# Tuning a minibinder against a PTS EIIA type-2 domain

The target is the PTS EIIA type-2 domain-containing protein from Planctomycetota bacterium.

Target sequence: MKMLGFLSQDAIVTDMKSAAKEDAIKELIQVLVEQGQVSADDQDAILKAVLDREAIGSTGLGDGIAIPHVKDCAQVEGLTGAFGRSSSGIQFDAIDGKPVHLVFLILGGPNTTEEHIQVLRKLAALRMNTHFLRFLRNAEDHQGLVDTIQEMAGSVA

Starting minibinder: QNYSAEELSDFAYVYFVDPAPKDDPEILEFDKAISDSKELPESEKKFLKQMLKELFPEVYKNQ

This is the structural model for those sequences.
Amino acid sequence: MKMLGFLSQDAIVTDMKSAAKEDAIKELIQVLVEQGQVSADDQDAILKAVLDREAIGSTGLGDGIAIPHVKDCAQVEGLTGAFGRSSSGIQFDAIDGKPVHLVFLILGGPNTTEEHIQVLRKLAALRMNTHFLRFLRNAEDHQGLVDTIQEMAGSVA
Amino acid sequence: QNYSAEELSDFAYVYFVDPAPKDDPEILEFDKAISDSKELPESEKKFLKQMLKELFPEVYKNQ
């Protein structure tokens, strides 16, 4: 079942290992490969596509959130994505100059642009929810992250 | 034309999904529409304008 219309519970990384933008995006794509949502043969193409979008302008929106994404990703169907938390922080070139701790990766398959925009709008609005951000940052384990995201998904429906 | 807060937000996220090169007047007109909104909170105006500056830095260099 996909939370927020794109996120499987099994595509949640409780503590990311990466410290920099490219490695963080690669880490999350690898999770999608491990979960069978992305072919291993497609990893490099998807990574390049996401980094090409990121190079136009950072998706590190401030308040510790980044939403790396790409549209018209032929390698996936519908919206597909992963979430990772980093306790130590990731140098993501965020617009507020601070490290990123919460990363939502979104791959939009063909003909998903409208759905993609609505998901990104909802995720960007999370930067205004200090209680939700605090719960995500401080969740004790994977189930705590899942429970928090499910609660958020239910409240924005 | 007066845009609602929801319309301005949706337009900004269209650019965020697909930040293909745009004409300077188009982006500056949109920035002004954000500034002129009576419905958007000031914190959201600041955020949407900062997002546009990140996506289209060359448009804002000539300000």

All structures and outcomes here are computed predictions, not laboratory measurements.

## Trial 1: Gln50 to Lys

With Gln50 changed to Lys, the binder is predicted to bind about as strongly as the incumbent, the best design so far. Both side chains reach from binder helix 3 to target Ile95. Lysine adds a hydrogen bond to that residue's backbone without apparent benefit, so Gln50 stays.

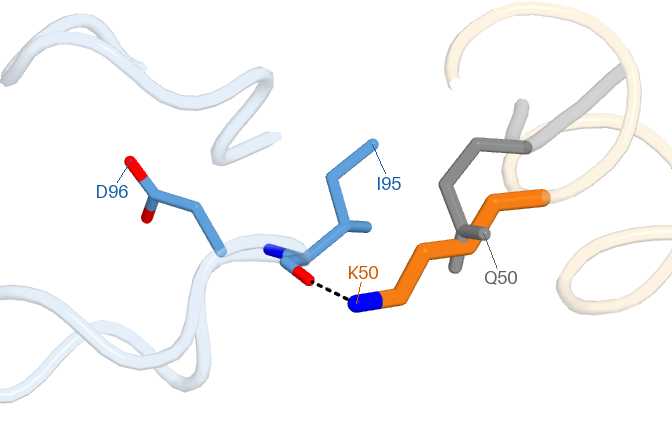
Gln50 to Lys beside target Ile95 and Asp96, with the old side chain gray, the new one orange and target residues blue. Each close-up shows one of several predicted models, with close polar atoms joined by dashes; the text counts only contacts that most of the models share.

## Trial 2: Glu54 to Phe

Glu54 to Phe is a neutral change for predicted binding. In helix 3, glutamate touches target Gly57, Ser58 and Ile95 and hydrogen-bonds to the Ser58 backbone. The ring gives up that bond and Gly57 but reaches target Ala94, perhaps an even trade. Glu54 stays.

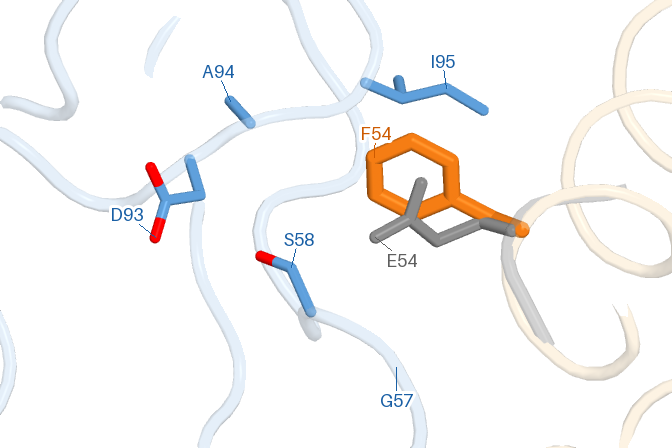
Glu54 to Phe near target Gly57, Ser58, Ala94 and Ile95.

## Trial 3: Pro19 to Leu

Pro19 to Leu reduces modelled binding. The proline, in the loop after binder helix 1, rests against target Arg53 and Ile56. The variant cannot be placed reliably, possibly because the loop needs proline's rigidity. Pro19 stays.

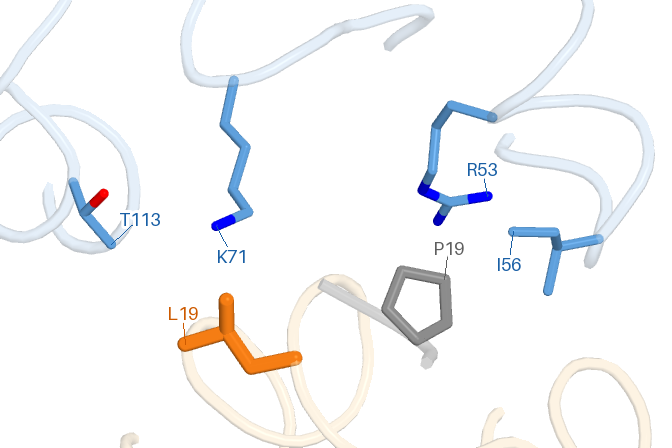
Pro19 to Leu, overlaid on the earlier pose, near target Arg53 and Ile56.

## Trial 4: Glu6 to Lys

For Glu6 to Lys, the binding outlook is likely neutral. This helix 1 glutamate only grazes target Arg121, so there seems little to lose, even though lysine brings a like charge nearby. Glu6 stays.

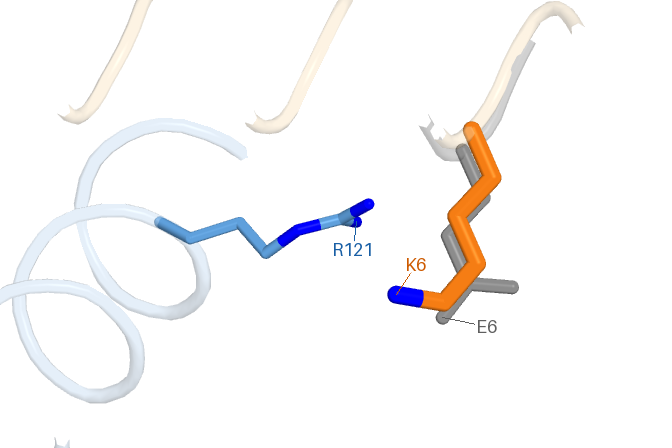
Glu6 to Lys beside target Arg121.

## Trial 5: Asp18 to Met and Phe47 to Glu

Together, Asp18 to Met and Phe47 to Glu harm predicted binding, and no dependable pose emerges. In the incumbent, loop residue Asp18 forms a salt bridge with target Lys71, while Phe47 in helix 3 lies against target Leu61 and Arg127. Losing the charge pair or putting an acid beside leucine could be responsible. Neither mutation is kept.

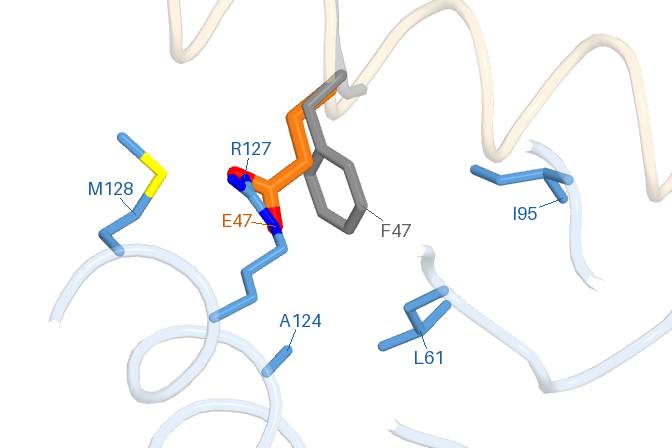
Phe47 to Glu, overlaid on the earlier pose, near target Leu61 and Arg127.

## Trial 6: Glu44 to Trp

The Glu44 to Trp variant is expected to bind about as well as the incumbent. A marginal contact from helix 3 to target Arg127 gives way to contacts with target Ala124 and Ala125, and binder Tyr13 gains target Leu120. The added contact brings no evident advantage, so Glu44 stays.

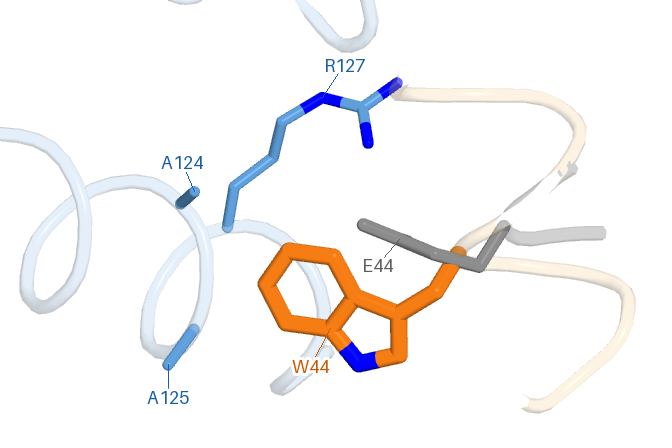
Glu44 to Trp near target Ala124, Ala125 and Arg127.

## Trial 7: Asp10 to Gln and Val14 to Arg

Asp10 to Gln with Val14 to Arg is a large improvement for predicted binding. In helix 1, Gln10 exchanges the aspartate's salt bridge to target Arg121 for hydrogen bonds to target Glu114 and Gln118. Arg14 retains valine's contact with target Ile117 and adds a salt bridge to Glu114.

Binder Glu6 now pairs with Arg121, so the helix appears to complement both target charges. The mutations cannot be credited separately, and both enter the new incumbent.

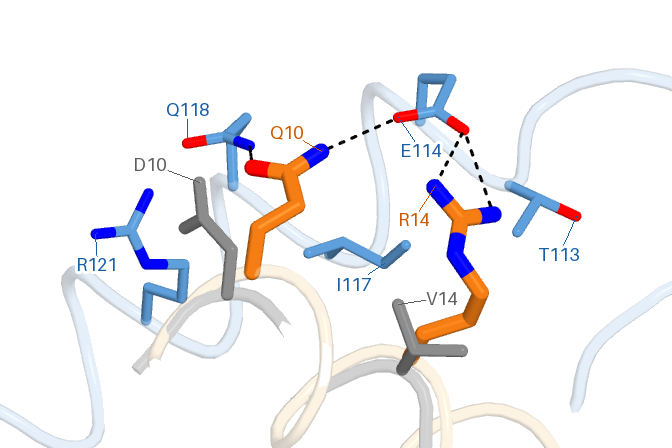
Asp10 to Gln and Val14 to Arg facing target Glu114, Ile117, Gln118 and Arg121.

## Trial 8: Phe16 to Lys

Phe16 to Lys sharply reduces modelled binding and leaves the pose uncertain. This helix 1 phenylalanine nestles among target Thr59, Leu61, His69 and Leu120, with backbone hydrogen bonding to target Arg53 and His69. A charged, flexible chain probably fills this largely nonpolar site poorly. Phe16 stays.

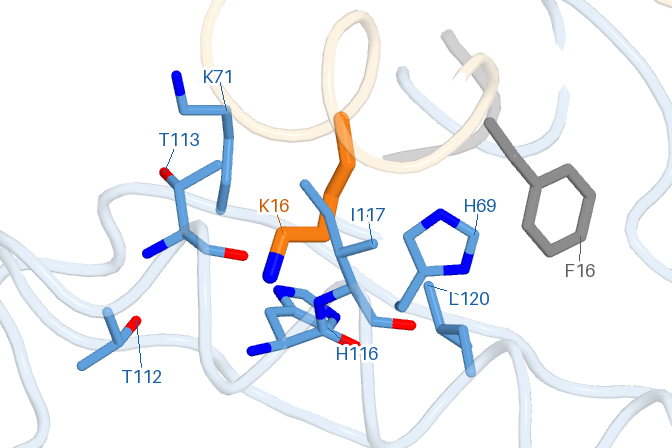
Phe16 to Lys, overlaid on the earlier pose, near target His69 and Leu120.

## Trial 9: Val17 to Pro and Pro19 to Ala

For Val17 to Pro with Pro19 to Ala, the outlook is likely strongly negative, with no trustworthy pose. Binder Val17 touches target Lys71, His116, Ile117 and Leu120. Proline there may distort the end of helix 1, while Ala19 may loosen the loop beside target Arg53 and Ile56. Both are discarded.

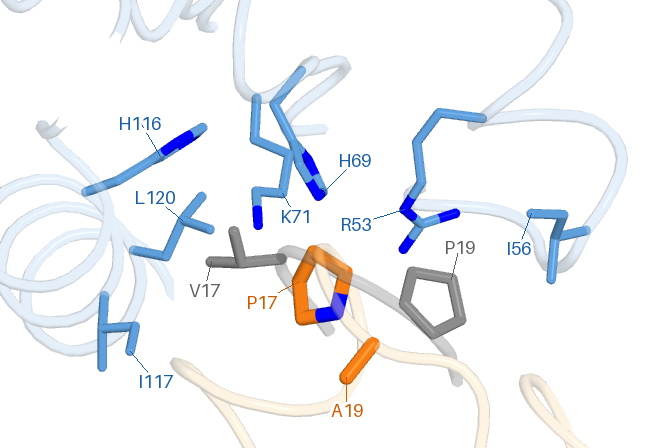
Val17 to Pro and Pro19 to Ala, overlaid on the earlier pose, near target Arg53, Ile56, Ile117 and Leu120.

## Trial 10: Asp18 to Trp and Phe47 to Tyr

Asp18 to Trp with Phe47 to Tyr is very harmful to predicted binding. Tryptophan cannot form a salt bridge with target Lys71, and tyrosine adds a hydroxyl to the ring that sat by target Leu61. Without a reliable pose, the cause remains open. The incumbent stands.

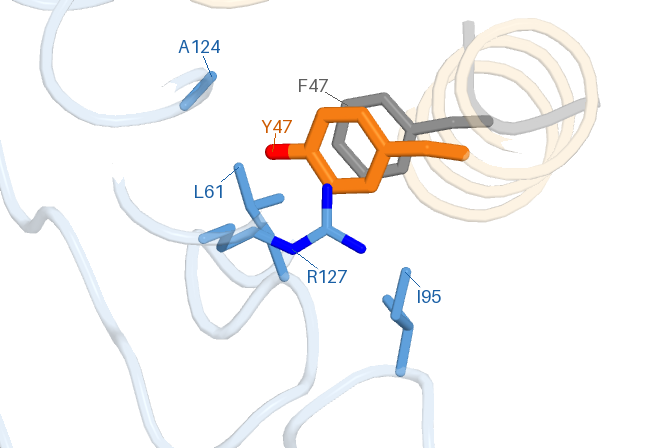
Phe47 to Tyr near target Leu61, Ile95, Ala124 and Arg127.

## Trial 11: Glu54 to Asn

With Glu54 changed to Asn, the binder is predicted to bind more strongly. The incumbent's glutamate sits near the like charge of target Asp93. Asparagine removes that repulsion while keeping the contacts with target Gly57 and Ile95 and the bond to the Ser58 backbone. Phenylalanine removed the charge but lost the bond, which may explain the difference.

Elsewhere, binder Gln10 shifts from target Glu114 and Gln118 to Arg121, and binder Glu44 reaches target Met128. Asn54 is carried forward.

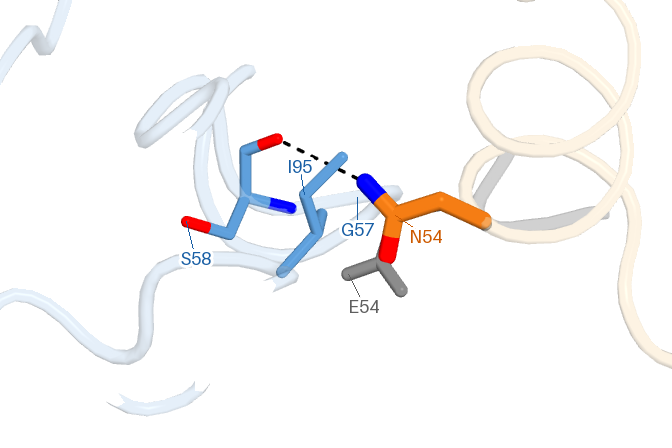
Glu54 to Asn beside target Gly57, Ser58 and Ile95.

## Trial 12: Glu6 to Met and Glu44 to Gln

Glu6 to Met with Glu44 to Gln is a major setback for computed binding. The glutamates' salt bridges, to target Arg121 and Arg127 respectively, both vanish, and binder Ser9 and Gln10 also let go of Arg121. Each position tolerated substitution earlier, but before these bridges had formed, suggesting that their importance depends on context. Both glutamates stay.

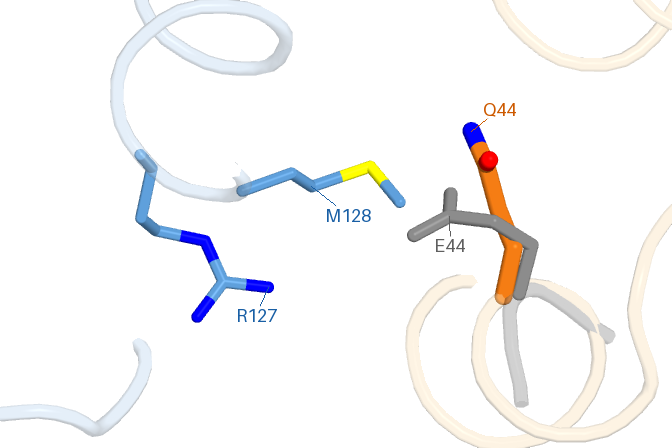
Glu44 to Gln beside target Arg127 and Met128.

## Trial 13: Asp18 to Trp and Phe47 to Trp

Asp18 to Trp with Phe47 to Trp greatly reduces modelled binding. Trp18 still touches target Lys71 but without the salt bridge. Trp47 adds target Ile95 to its neighbors, while binder Glu44 loses target Met128 and binder Asn54 loses target Gly57. Every replacement of Asp18 has come with one at Phe47, so neither can be singled out. The incumbent stands.

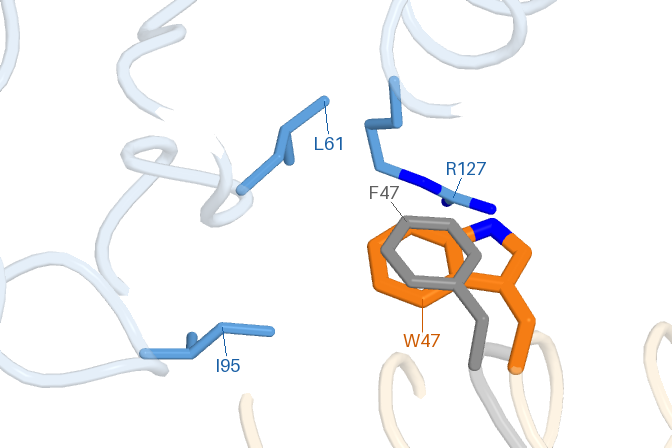
Phe47 to Trp among target Leu61, Ile95 and Arg127.

## Trial 14: Glu6 to Asp and Val17 to Phe

For Glu6 to Asp with Val17 to Phe, the binding outlook is likely positive. Asp6 preserves the salt bridge to target Arg121. Phe17 keeps valine's neighbors, reaches target Thr113 and gains a backbone hydrogen bond to target His69. Binder Met51 and Leu55 also meet target Leu61 and Gly57, respectively, though binder Tyr13 loses target Leu120. Fuller packing plausibly helps, but the gain belongs to the pair, and both are kept.

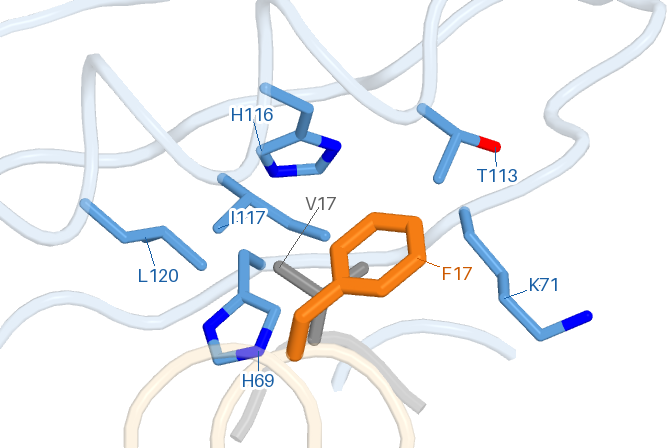
Val17 to Phe among target His69, Lys71, Thr113, His116, Ile117 and Leu120.

## Trial 15: Phe16 to Gln and Met51 to Trp

Phe16 to Gln with Met51 to Trp badly harms predicted binding. Gln16 keeps the backbone bonds and adds a hydrogen bond to target Arg53, but loses the ring's nonpolar contacts. Trp51 in helix 3 touches target Leu61, as methionine did, while binder Phe17 loses its His69 bond and Leu120 contact on the target. As with Lys16, the missing ring is a likely cause, though Trp51 may contribute. Both are dropped.

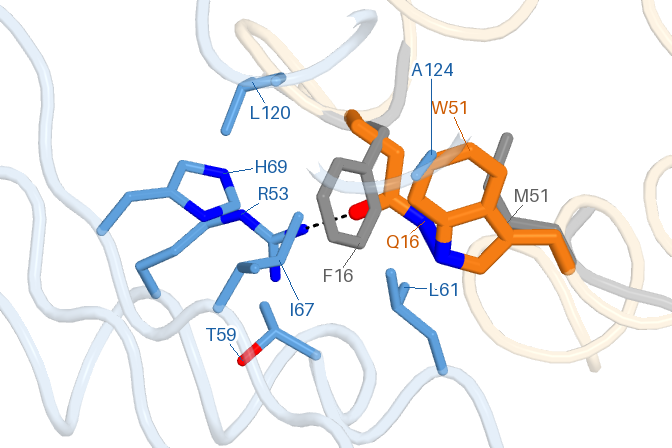
Phe16 to Gln and Met51 to Trp around target Arg53, Leu61, His69 and Leu120.

## Trial 16: Tyr13 to Trp and Glu44 to Asp

The variant with Tyr13 to Trp and Glu44 to Asp is expected to bind more weakly. In helix 1, Trp13 keeps target Arg121 and Ala124 and reaches target Leu61, which binder Met51 loses. Asp44, perhaps too short, holds neither target Arg127 nor Met128. Either change could account for the decline, and the incumbent stands.

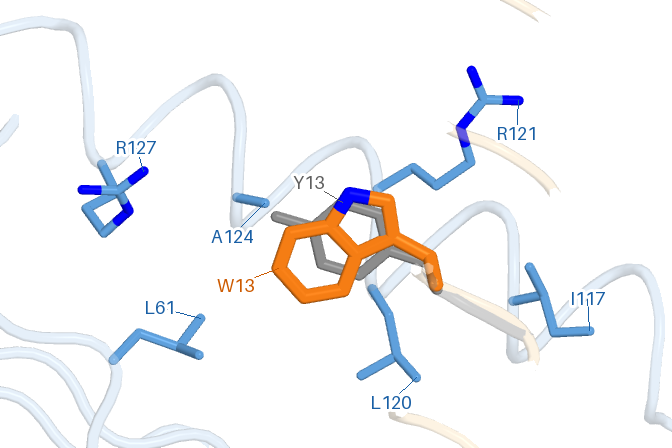
Tyr13 to Trp near target Leu61, Arg121 and Ala124.

## Trial 17: Tyr13 to Phe and Glu26 to Ala

Tyr13 to Phe with Glu26 to Ala improves predicted binding. Phe13 keeps target Arg121 and Ala124 and adds target Leu120, a neighbor that may suit a ring without a hydroxyl. Binder Phe17 loses its backbone bond to target His69. Position 26, in helix 2, makes no lasting target contact either way, but an indirect effect cannot be excluded. Both mutations are kept.

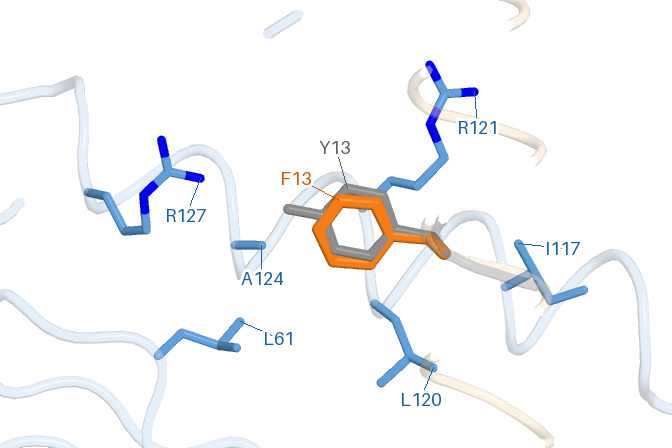
Tyr13 to Phe near target Leu120, Arg121 and Ala124.

## What the predictions favor

The design from trial 17 is the best overall, with a confidently modelled interface and far better predicted binding than the start.

Final sequence: QNYSADELSQFAFRYFFDPAPKDDPAILEFDKAISDSKELPESEKKFLKQMLKNLFPEVYKNQ

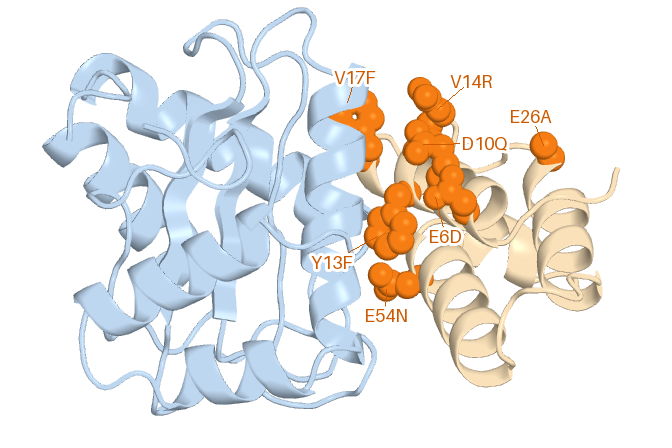
The final complex, with the target pale blue, the binder pale orange and side chains that differ from the start as orange spheres.

The predictions favor a nonpolar center, with phenylalanines at binder positions 13, 16 and 17 around target Leu120, and binder Phe47 and Met51 against target Leu61. Around it they favor matched charges: binder Asp6, Arg14, Asp18 and Glu44 pair with target Arg121, Glu114, Lys71 and Arg127, respectively. Binder Gln10 bonds to target Gln118 and Arg121, Pro19 suits the binder's loop, and position 54 does best with a small neutral side chain that bonds to the target's Ser58 backbone.

They argue against polar or charged side chains at binder position 16, replacing Pro19, disrupting established salt bridges, and adding bulk merely to gain contacts. Many of these preferences rest on paired mutations, so individual contributions remain uncertain.